The starting design is a 125-residue nanobody modelled against a DUF3783 domain-containing protein from Oscillospiraceae. Every structure and outcome here is computed, with nothing measured in a laboratory.

Target sequence: MTKVLLYNIEKGKAAKIKMLCHKLNIASQTVSKEEFGLKLKSLLGLDDDKTVKADSDFDEEMLYLADFYGAMLNIFLNQLKRQKTPVALKAVKTDTNIEFTSYELYREISAEREVLNNK

Starting nanobody: DVQLVESGGGLVQPGGSLRLSCAASGFTFSSTAMGWFRQAPGKEREFIGAISILGRQTYYAVSEKGRFTISRDNSKNTLYLQMNSLRPEDTAVYYCAAIEKGYSLLFLEEEVDYWGQGTLVTVSS

Predicted starting complex, target first:
């Protein structure tokens, strides 16, 4: 099921993104800081593991984009730009990162951004 | 000057395998998101998948999950596409693509900075 997880996004901006999701028949969910230590797999309801790792939280905006098909990813990303609600950190669901917690995902994509910025 | 040079295309029978390579030069490969596209005759160019800058994550947009594997070797500035169990509908020109300023795995065709020339894959008896 196509779904967007929202992290640390101001309420007005989050409402716009959630409305875009609704218009596109995409489920959306704000992830609370207490949930940052759950596996993404568990947050998506793909298993019953409620283990919460003792991770540091993070404050930066992030989107996690699960189960987008065909042109849906392009449409969603272009609509984010068009409605002026960009989010710097965005990650698509992969077989690798579904096993991460939200904090671990944040660290992974931040590390990639750091490499990109230091070239 | 930036170059992306695909190789490994050719004629293969249905059920066969091919490994495509994309040799990169003229930019910092190890800090660049890389991906593969294909264009079948008479069709629009189609995103196949991408690999993250650090090479730890891959994303596949094509519906034939498990037949294609993307990898990269930053020490050789080379991107790979392993294609197994090939079918006639996989016949296309395959393109290597690079985005210098984009985030890994979020591969919008209109944001591609560099394209390769393409390599033809023909799957036929």

Numbering is sequential along each chain, not by an antibody scheme. The binder's CDR2 sits against the target helix bearing Glu108, Glu112 and Val115, and reaches across to target Thr94 and Asn97. CDR1 rests on target Lys119. CDR3 lies along the target strand from Leu89 to Val92 and extends to another helix at Leu73, Asn74 and Leu77. Below, mutated residues always belong to the binder, and the partners they touch belong to the target.

The first variant has isoleucine in place of Ser31, arginine in place of Leu54 and valine in place of Leu105. The old residues touch Lys119, Glu112 and Val92, respectively. In the prediction, it seems to bind less strongly than the starting design. Arg54 forms a salt bridge with Glu108, but the binder's backbone loses its hydrogen bonds to Glu112, which may outweigh the new pairing. The starting design remains the current lead.

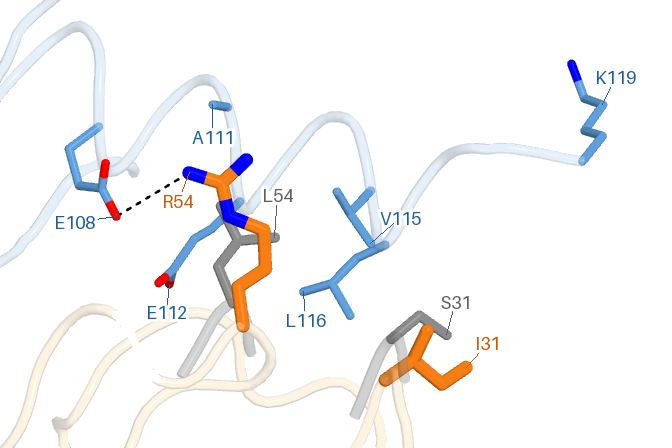
Arginine in place of Leu54 and isoleucine in place of Ser31, with old side chains gray, new ones orange, and target residues, including Glu108, Glu112 and Leu116, blue. The close-ups each come from a single predicted structure, whose polar contacts are dashed; the text counts only contacts that most of the models share.

Next come proline in place of Gln57, lysine in place of Glu100 and proline in place of Tyr103. Gln57 hydrogen-bonds to Thr94 and Asn97, Glu100 to Lys119, and Tyr103 to the Ala88 backbone. The predicted effect on binding is strongly negative. No reliable complex emerges, though the prolines may distort the loops.

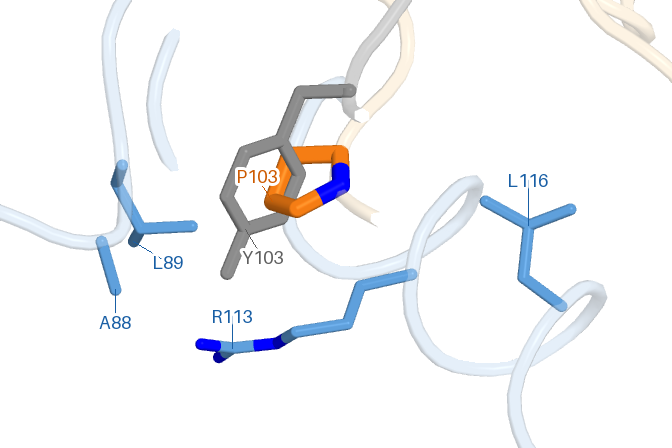
Proline in place of Tyr103, with target Ala88, Leu89, Arg113 and Leu116.

Another variant puts histidine in place of both Leu54 and Arg56, and tyrosine in place of Ser104. Leu54 rests on Glu112, Arg56 pairs with Glu108, and Ser104 grazes Glu112. Carrying these, the binder is predicted to interact far more weakly than the current lead. Tyr104 packs between target strand and helix, yet CDR2 loses its hydrogen bonds to Glu112, suggesting that added packing cannot replace that anchor.

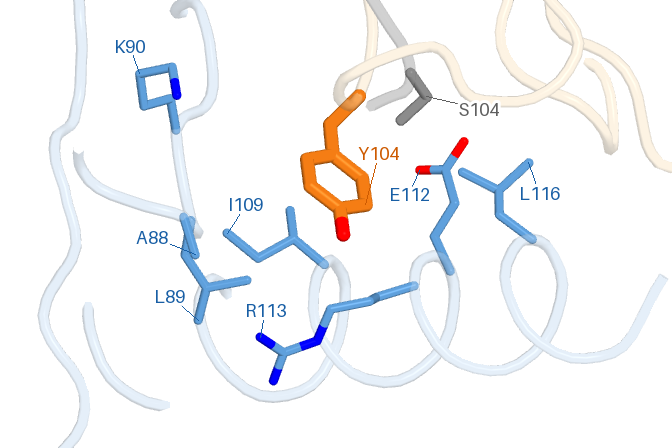
Tyrosine in place of Ser104, with target Leu89, Ile109, Glu112 and Arg113.

Lysine in place of Ser52 changes a residue that hydrogen-bonds to Glu112. This variant is expected to bind much less strongly, and it cannot be placed with confidence. Although lysine complements the acidic helix in charge, it may be too long to fit.

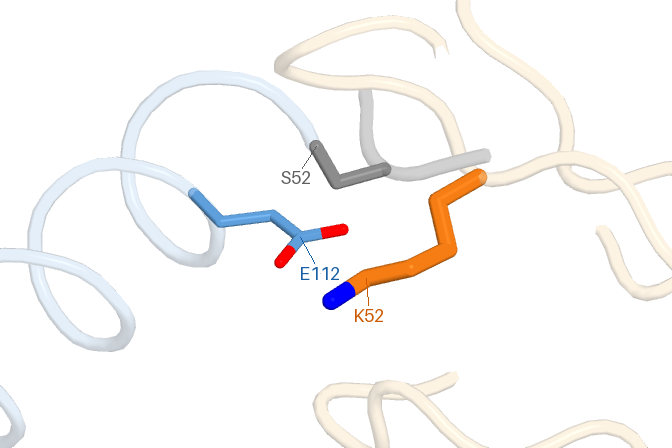
Lysine in place of Ser52, with target Glu112.

Asparagine in place of Ile53 comes with phenylalanine in place of Leu54 and valine in place of Thr58. Ile53 lies against Val115 and Leu54 against Glu112, while Thr58 brushes Thr94. The computed effect on binding is negative. Phe54 meets Glu112 and Val115, but Asn53 hardly engages either, and binder Ser52 loses its hydrogen bond. A polar side chain is plausibly a poor partner for Val115.

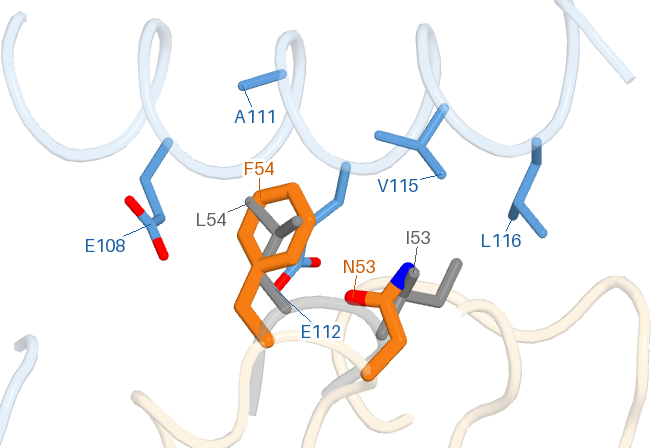
Phenylalanine in place of Leu54 and asparagine in place of Ile53, with target Glu112 and Val115.

Phenylalanine in place of Leu54 returns, now with asparagine in place of Ser52 and glutamine in place of Thr58. The first two old residues engage Glu112, and the third skims Thr94. The predicted outcome is a gain of affinity, making this the current lead. Asn52 hydrogen-bonds to Glu108, and Phe54 spreads over Glu108, Ala111, Glu112 and Val115, while Gln58 stays peripheral. Broader coverage of the helix probably helps, though no single mutation can take the credit.

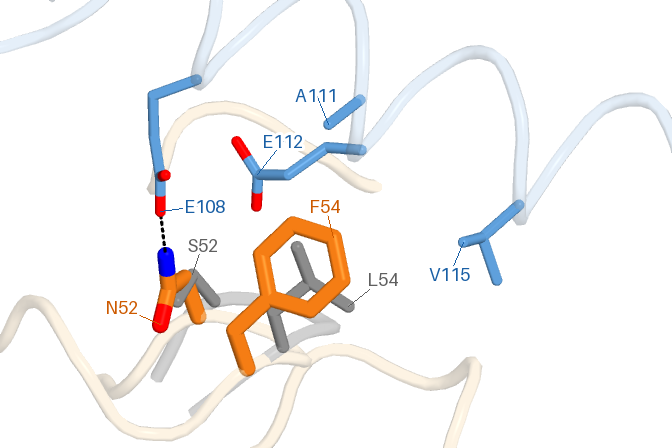
Phenylalanine in place of Leu54 and asparagine in place of Ser52, with target Glu108, Ala111, Glu112 and Val115.

The next variant has serine in place of Asn52, asparagine in place of Gln57 and threonine in place of Gln58. Asn52 bonds to Glu108 and Gln57 to Thr94 and Asn97, while Gln58 makes little contact. As modelled, it seems to bind far less strongly than the current lead, and its placement is uncertain. Two mutations merely restore starting residues, so the shorter reach at position 57 is a reasonable suspect.

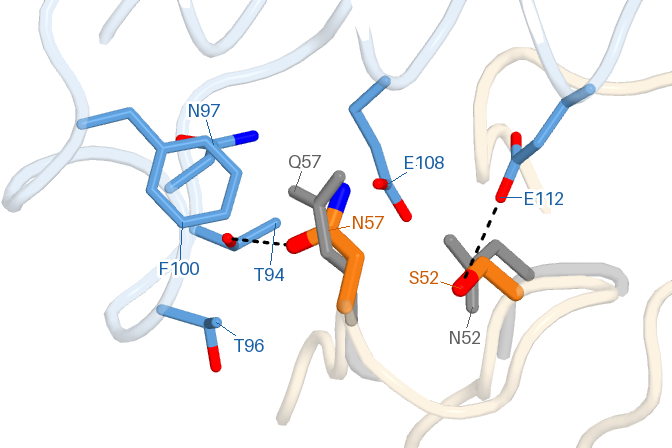
Asparagine in place of Gln57 and serine in place of Asn52, with target Thr94, Asn97 and Glu108.

Aspartate in place of Ser31, leucine in place of Phe54 and serine in place of Gln57 alter the partners of Lys119, the acidic helix and Asn97, respectively. The predicted effect on binding is strongly negative. There is no dependable structure to inspect, but shrinking two CDR2 side chains may leave too little contact.

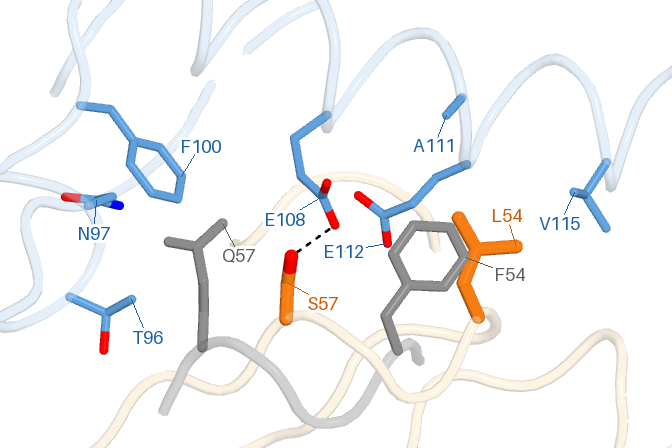
Leucine in place of Phe54 and serine in place of Gln57, with target Asn97, Glu112 and Val115.

Leucine in place of both Gln57 and Tyr103 is combined with glycine in place of Ser104. Gln57 bonds to Thr94 and Asn97, Tyr103 to the Ala88 backbone, and Ser104 to the Lys90 backbone and Glu112. With these mutations, the modelled interaction roughly matches that of the current lead, which is kept. Leu57 packs around Asn97, Leu103 lies on the acidic helix, and Gly104 makes a backbone hydrogen bond with Val92. Gains and losses may be cancelling.

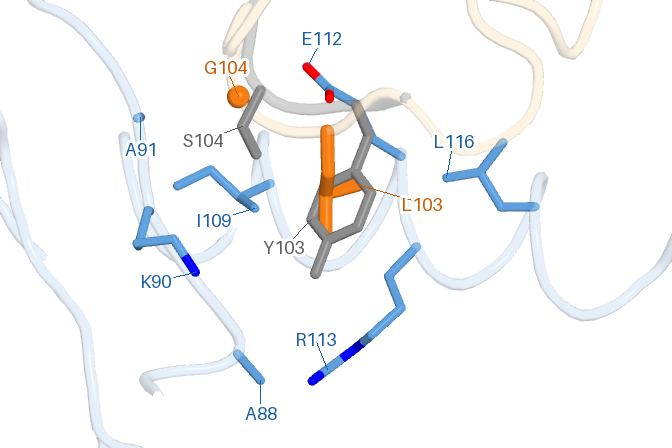
Leucine in place of Tyr103 and glycine in place of Ser104, with target Ala88, Lys90, Ile109 and Glu112.

Next are histidine in place of Thr32, leucine in place of Ile53 and arginine in place of Glu110. Thr32 grazes Lys119, Ile53 covers Glu112 and Val115, and Glu110 bonds to Asn74. The prediction is a loss of affinity. Leu53 keeps the same partners and Arg110 adds a bond to Asn78, but His32 has no lasting contact and binder Glu100 releases Lys119. These mixed changes offer no clear explanation.

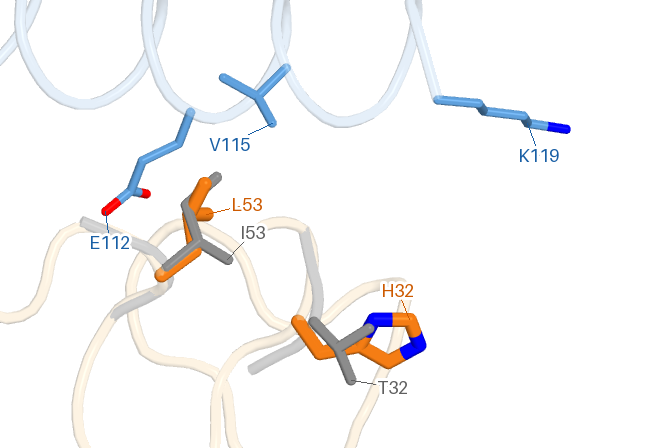
Leucine in place of Ile53 and histidine in place of Thr32, with target Glu112, Val115 and Lys119.

Glycine in place of Ser104 is now tested alone, at a residue that touches Lys90, Ala91 and Glu112. This variant is predicted to bind more strongly and becomes the current lead. Gly104 keeps the bond to Glu112 and pairs backbone to backbone with Val92. Removing the side chain probably lets the loop settle against the target strand. The result also suggests that the earlier leucines at positions 57 and 103, taken together, masked this benefit.

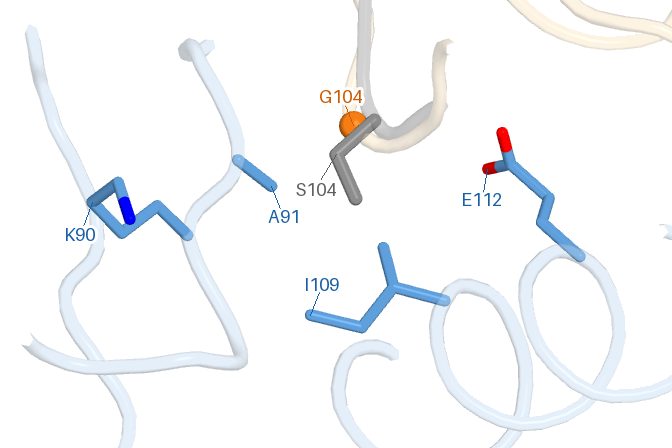
Glycine in place of Ser104, with target Lys90, Ala91, Ile109 and Glu112.

Alanine in place of Ser31 comes with aspartate in place of Ile99 and histidine in place of Gly102. Ser31 rests on Lys119, Ile99 has no consistent partner, and Gly102 brushes Leu116. The computed effect on binding is positive, and all three join the current lead. Their own contacts hardly change, while binder Leu106 gains Leu77 and binder Tyr103 leaves Leu116. The contacts do not explain the improvement.

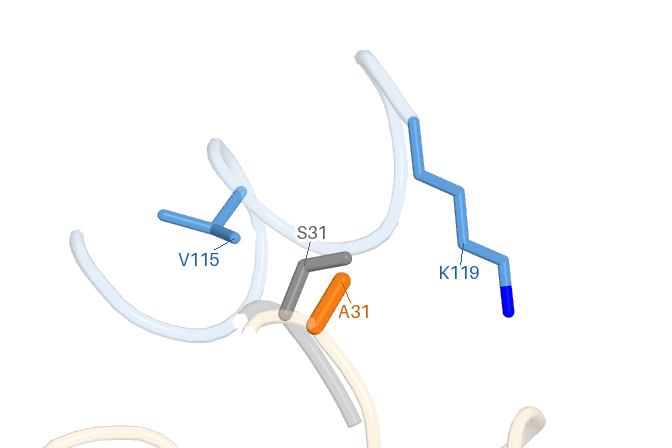
Alanine in place of Ser31, with target Val115 and Lys119.

The following variant has threonine in place of Ala31, serine in place of Gln57 and glycine in place of Leu105. Ala31 touches Lys119, Gln57 holds Thr94, Thr96 and Asn97, and Leu105 skims Val92 and Thr94. Carrying these, the binder forms a far weaker predicted interaction. Thr31 adds contacts, but Ser57 scarcely reaches the target, and binder Tyr59 loses Phe68 and Val92. The smaller side chains may leave this patch unsupported.

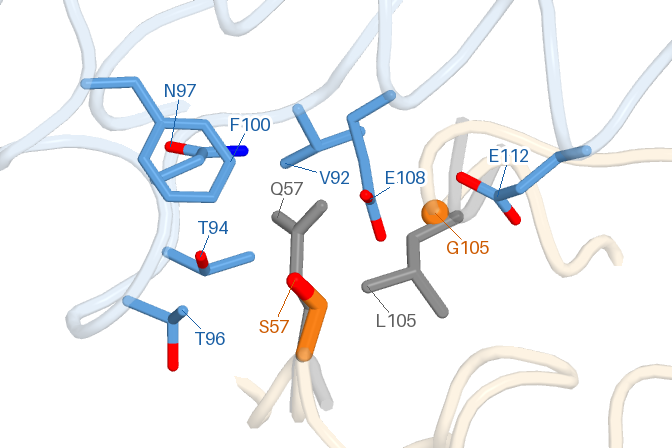
Serine in place of Gln57 and glycine in place of Leu105, with target Val92, Thr94, Thr96 and Asn97.

Aspartate in place of Leu108 changes a residue lying against Leu73 and Asn74. The expected outcome is a loss of affinity. Asp108 only grazes Asn74, and binder Glu110 loses its bond there. A short, charged side chain probably cannot cover the nonpolar Leu73 as leucine does.

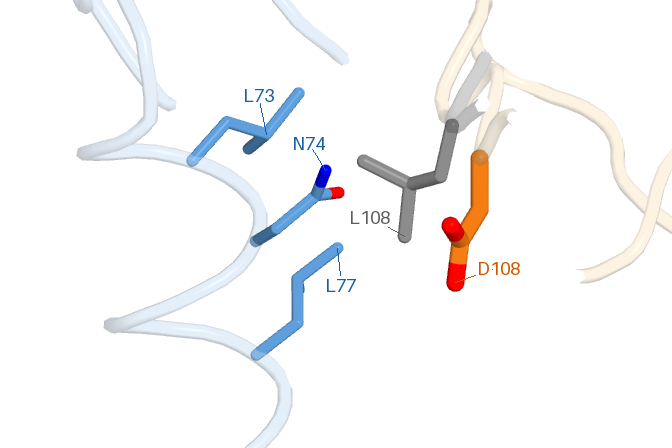
Aspartate in place of Leu108, with target Leu73, Asn74 and Leu77.

Leucine in place of Ile53 is joined by isoleucine in place of Gln57 and tyrosine in place of Leu105. Ile53 covers Glu112 and Val115, Gln57 bonds to Thr94 and Asn97, and Leu105 sits loosely near Val92. In the model, this variant seems to bind much less strongly. Tyr105 reaches Thr94, Asn97 and Glu108, but Ile57 is almost disengaged, and binder Tyr59 again loses Phe68 and Val92. The new ring may displace its CDR2 neighbours, and isoleucine cannot supply glutamine's hydrogen bonds.

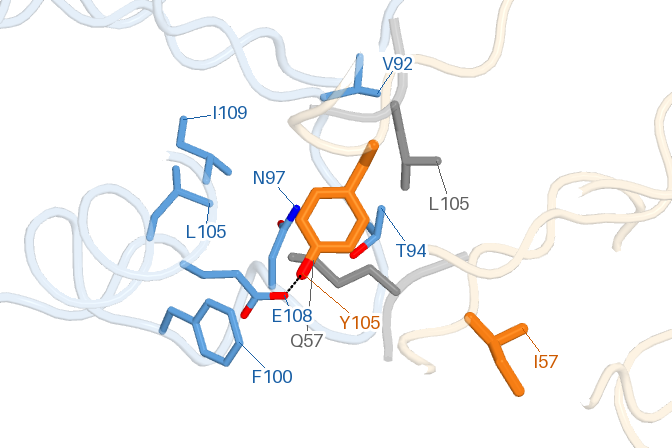
Tyrosine in place of binder Leu105 and isoleucine in place of Gln57, with target Val92, Thr94, Asn97 and Glu108.

Aspartate in place of Gly104 changes the residue whose backbone bonds to Val92 and Glu112. The predicted effect on binding is strongly negative. Both bonds disappear, leaving only glancing contact with Lys90 and Glu112. The side chain likely obstructs the approach to the strand, and Glu112 may repel its charge.

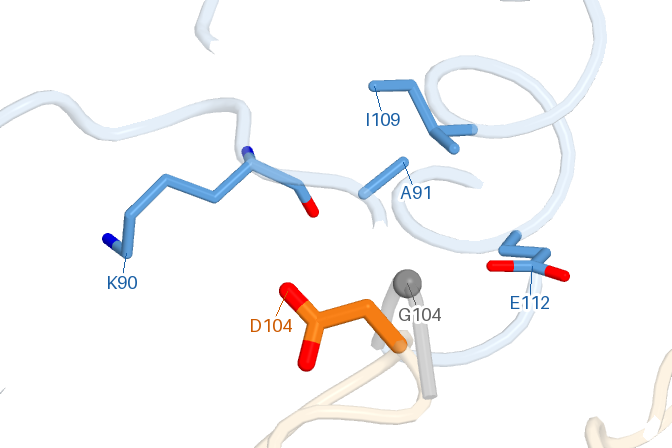
Aspartate in place of Gly104, with target Lys90, Ala91, Ile109 and Glu112.

Methionine in place of Ser30 comes with glycine in place of Glu100 and histidine in place of Leu108. Ser30 brushes Val115, the Glu100 backbone bonds to Lys119, and Leu108 covers Leu73 and Asn74. With these mutations, the computed interaction is far weaker than that of the current lead. His108 loses Leu73, while the other two positions keep their contacts. Lost nonpolar packing and a more flexible loop may contribute, but the contacts hardly account for so large a drop.

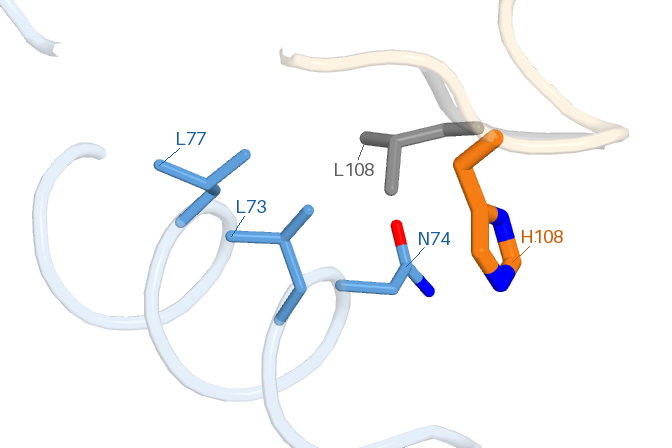
Histidine in place of Leu108, with target Leu73, Asn74 and Leu77.

Glycine in place of Gln57 changes only the residue that engages Thr94, Thr96 and Asn97. The predicted outcome is a loss of affinity. Gly57 makes just faint contact with the threonines, supporting the inference that glutamine's reach and hydrogen bonds matter in their own right.

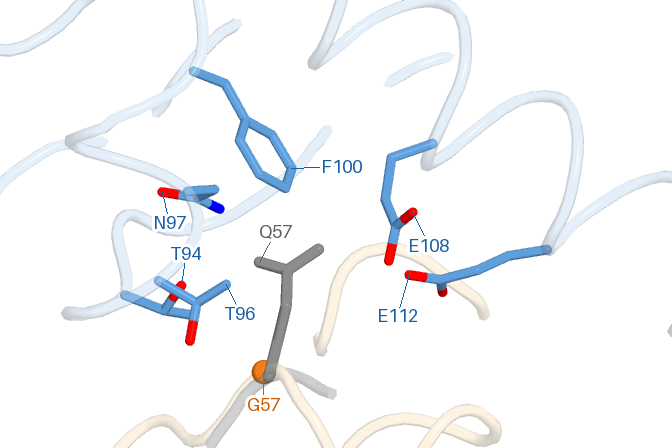
Glycine in place of Gln57, with target Thr94, Thr96 and Asn97.

The best design overall is the current lead, which carries Ala31, Asn52, Phe54, Gln58, Asp99, His102 and Gly104. It is predicted to bind far better than the starting design, and its interface is modelled with confidence.

Final nanobody: DVQLVESGGGLVQPGGSLRLSCAASGFTFSATAMGWFRQAPGKEREFIGAINIFGRQQYYAVSEKGRFTISRDNSKNTLYLQMNSLRPEDTAVYYCAADEKHYGLLFLEEEVDYWGQGTLVTVSS

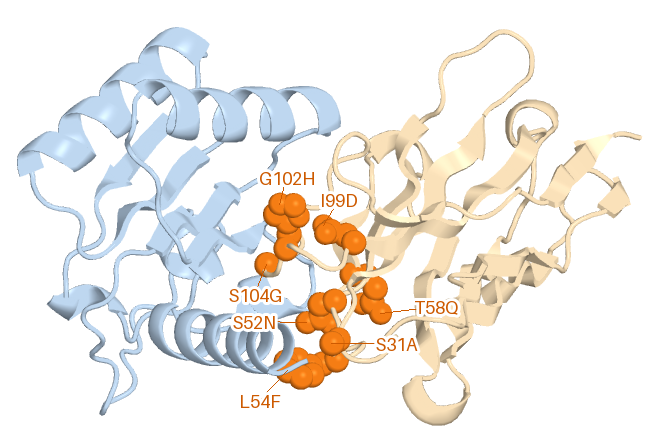
The whole final complex, with the target pale blue, the binder pale orange and side chains that differ from the start as orange spheres.

Against the target's acidic helix, the predictions favor a compact hydrogen-bonding residue at binder position 52, nonpolar Ile53, aromatic Phe54, and Arg56 paired with target Glu108. Most of that evidence comes from combined mutations, so these residues are best kept as a set, as are binder Ala31, Asp99 and His102. The final model also retains hydrogen bonds from binder Tyr59, Glu100, Tyr103 and Glu110, none of which is tested alone.

Single mutations give the clearest guidance. The predictions favor glycine at binder position 104 for backbone pairing with target Val92, glutamine at 57 to reach target Thr94 and Asn97, and leucine at 108 to cover target Leu73. They disfavor lysine at 52, aspartate at 104 or 108, and a shortened side chain at 57. More broadly, they tend to disfavor new contacts made at the expense of CDR2's existing hold on the target.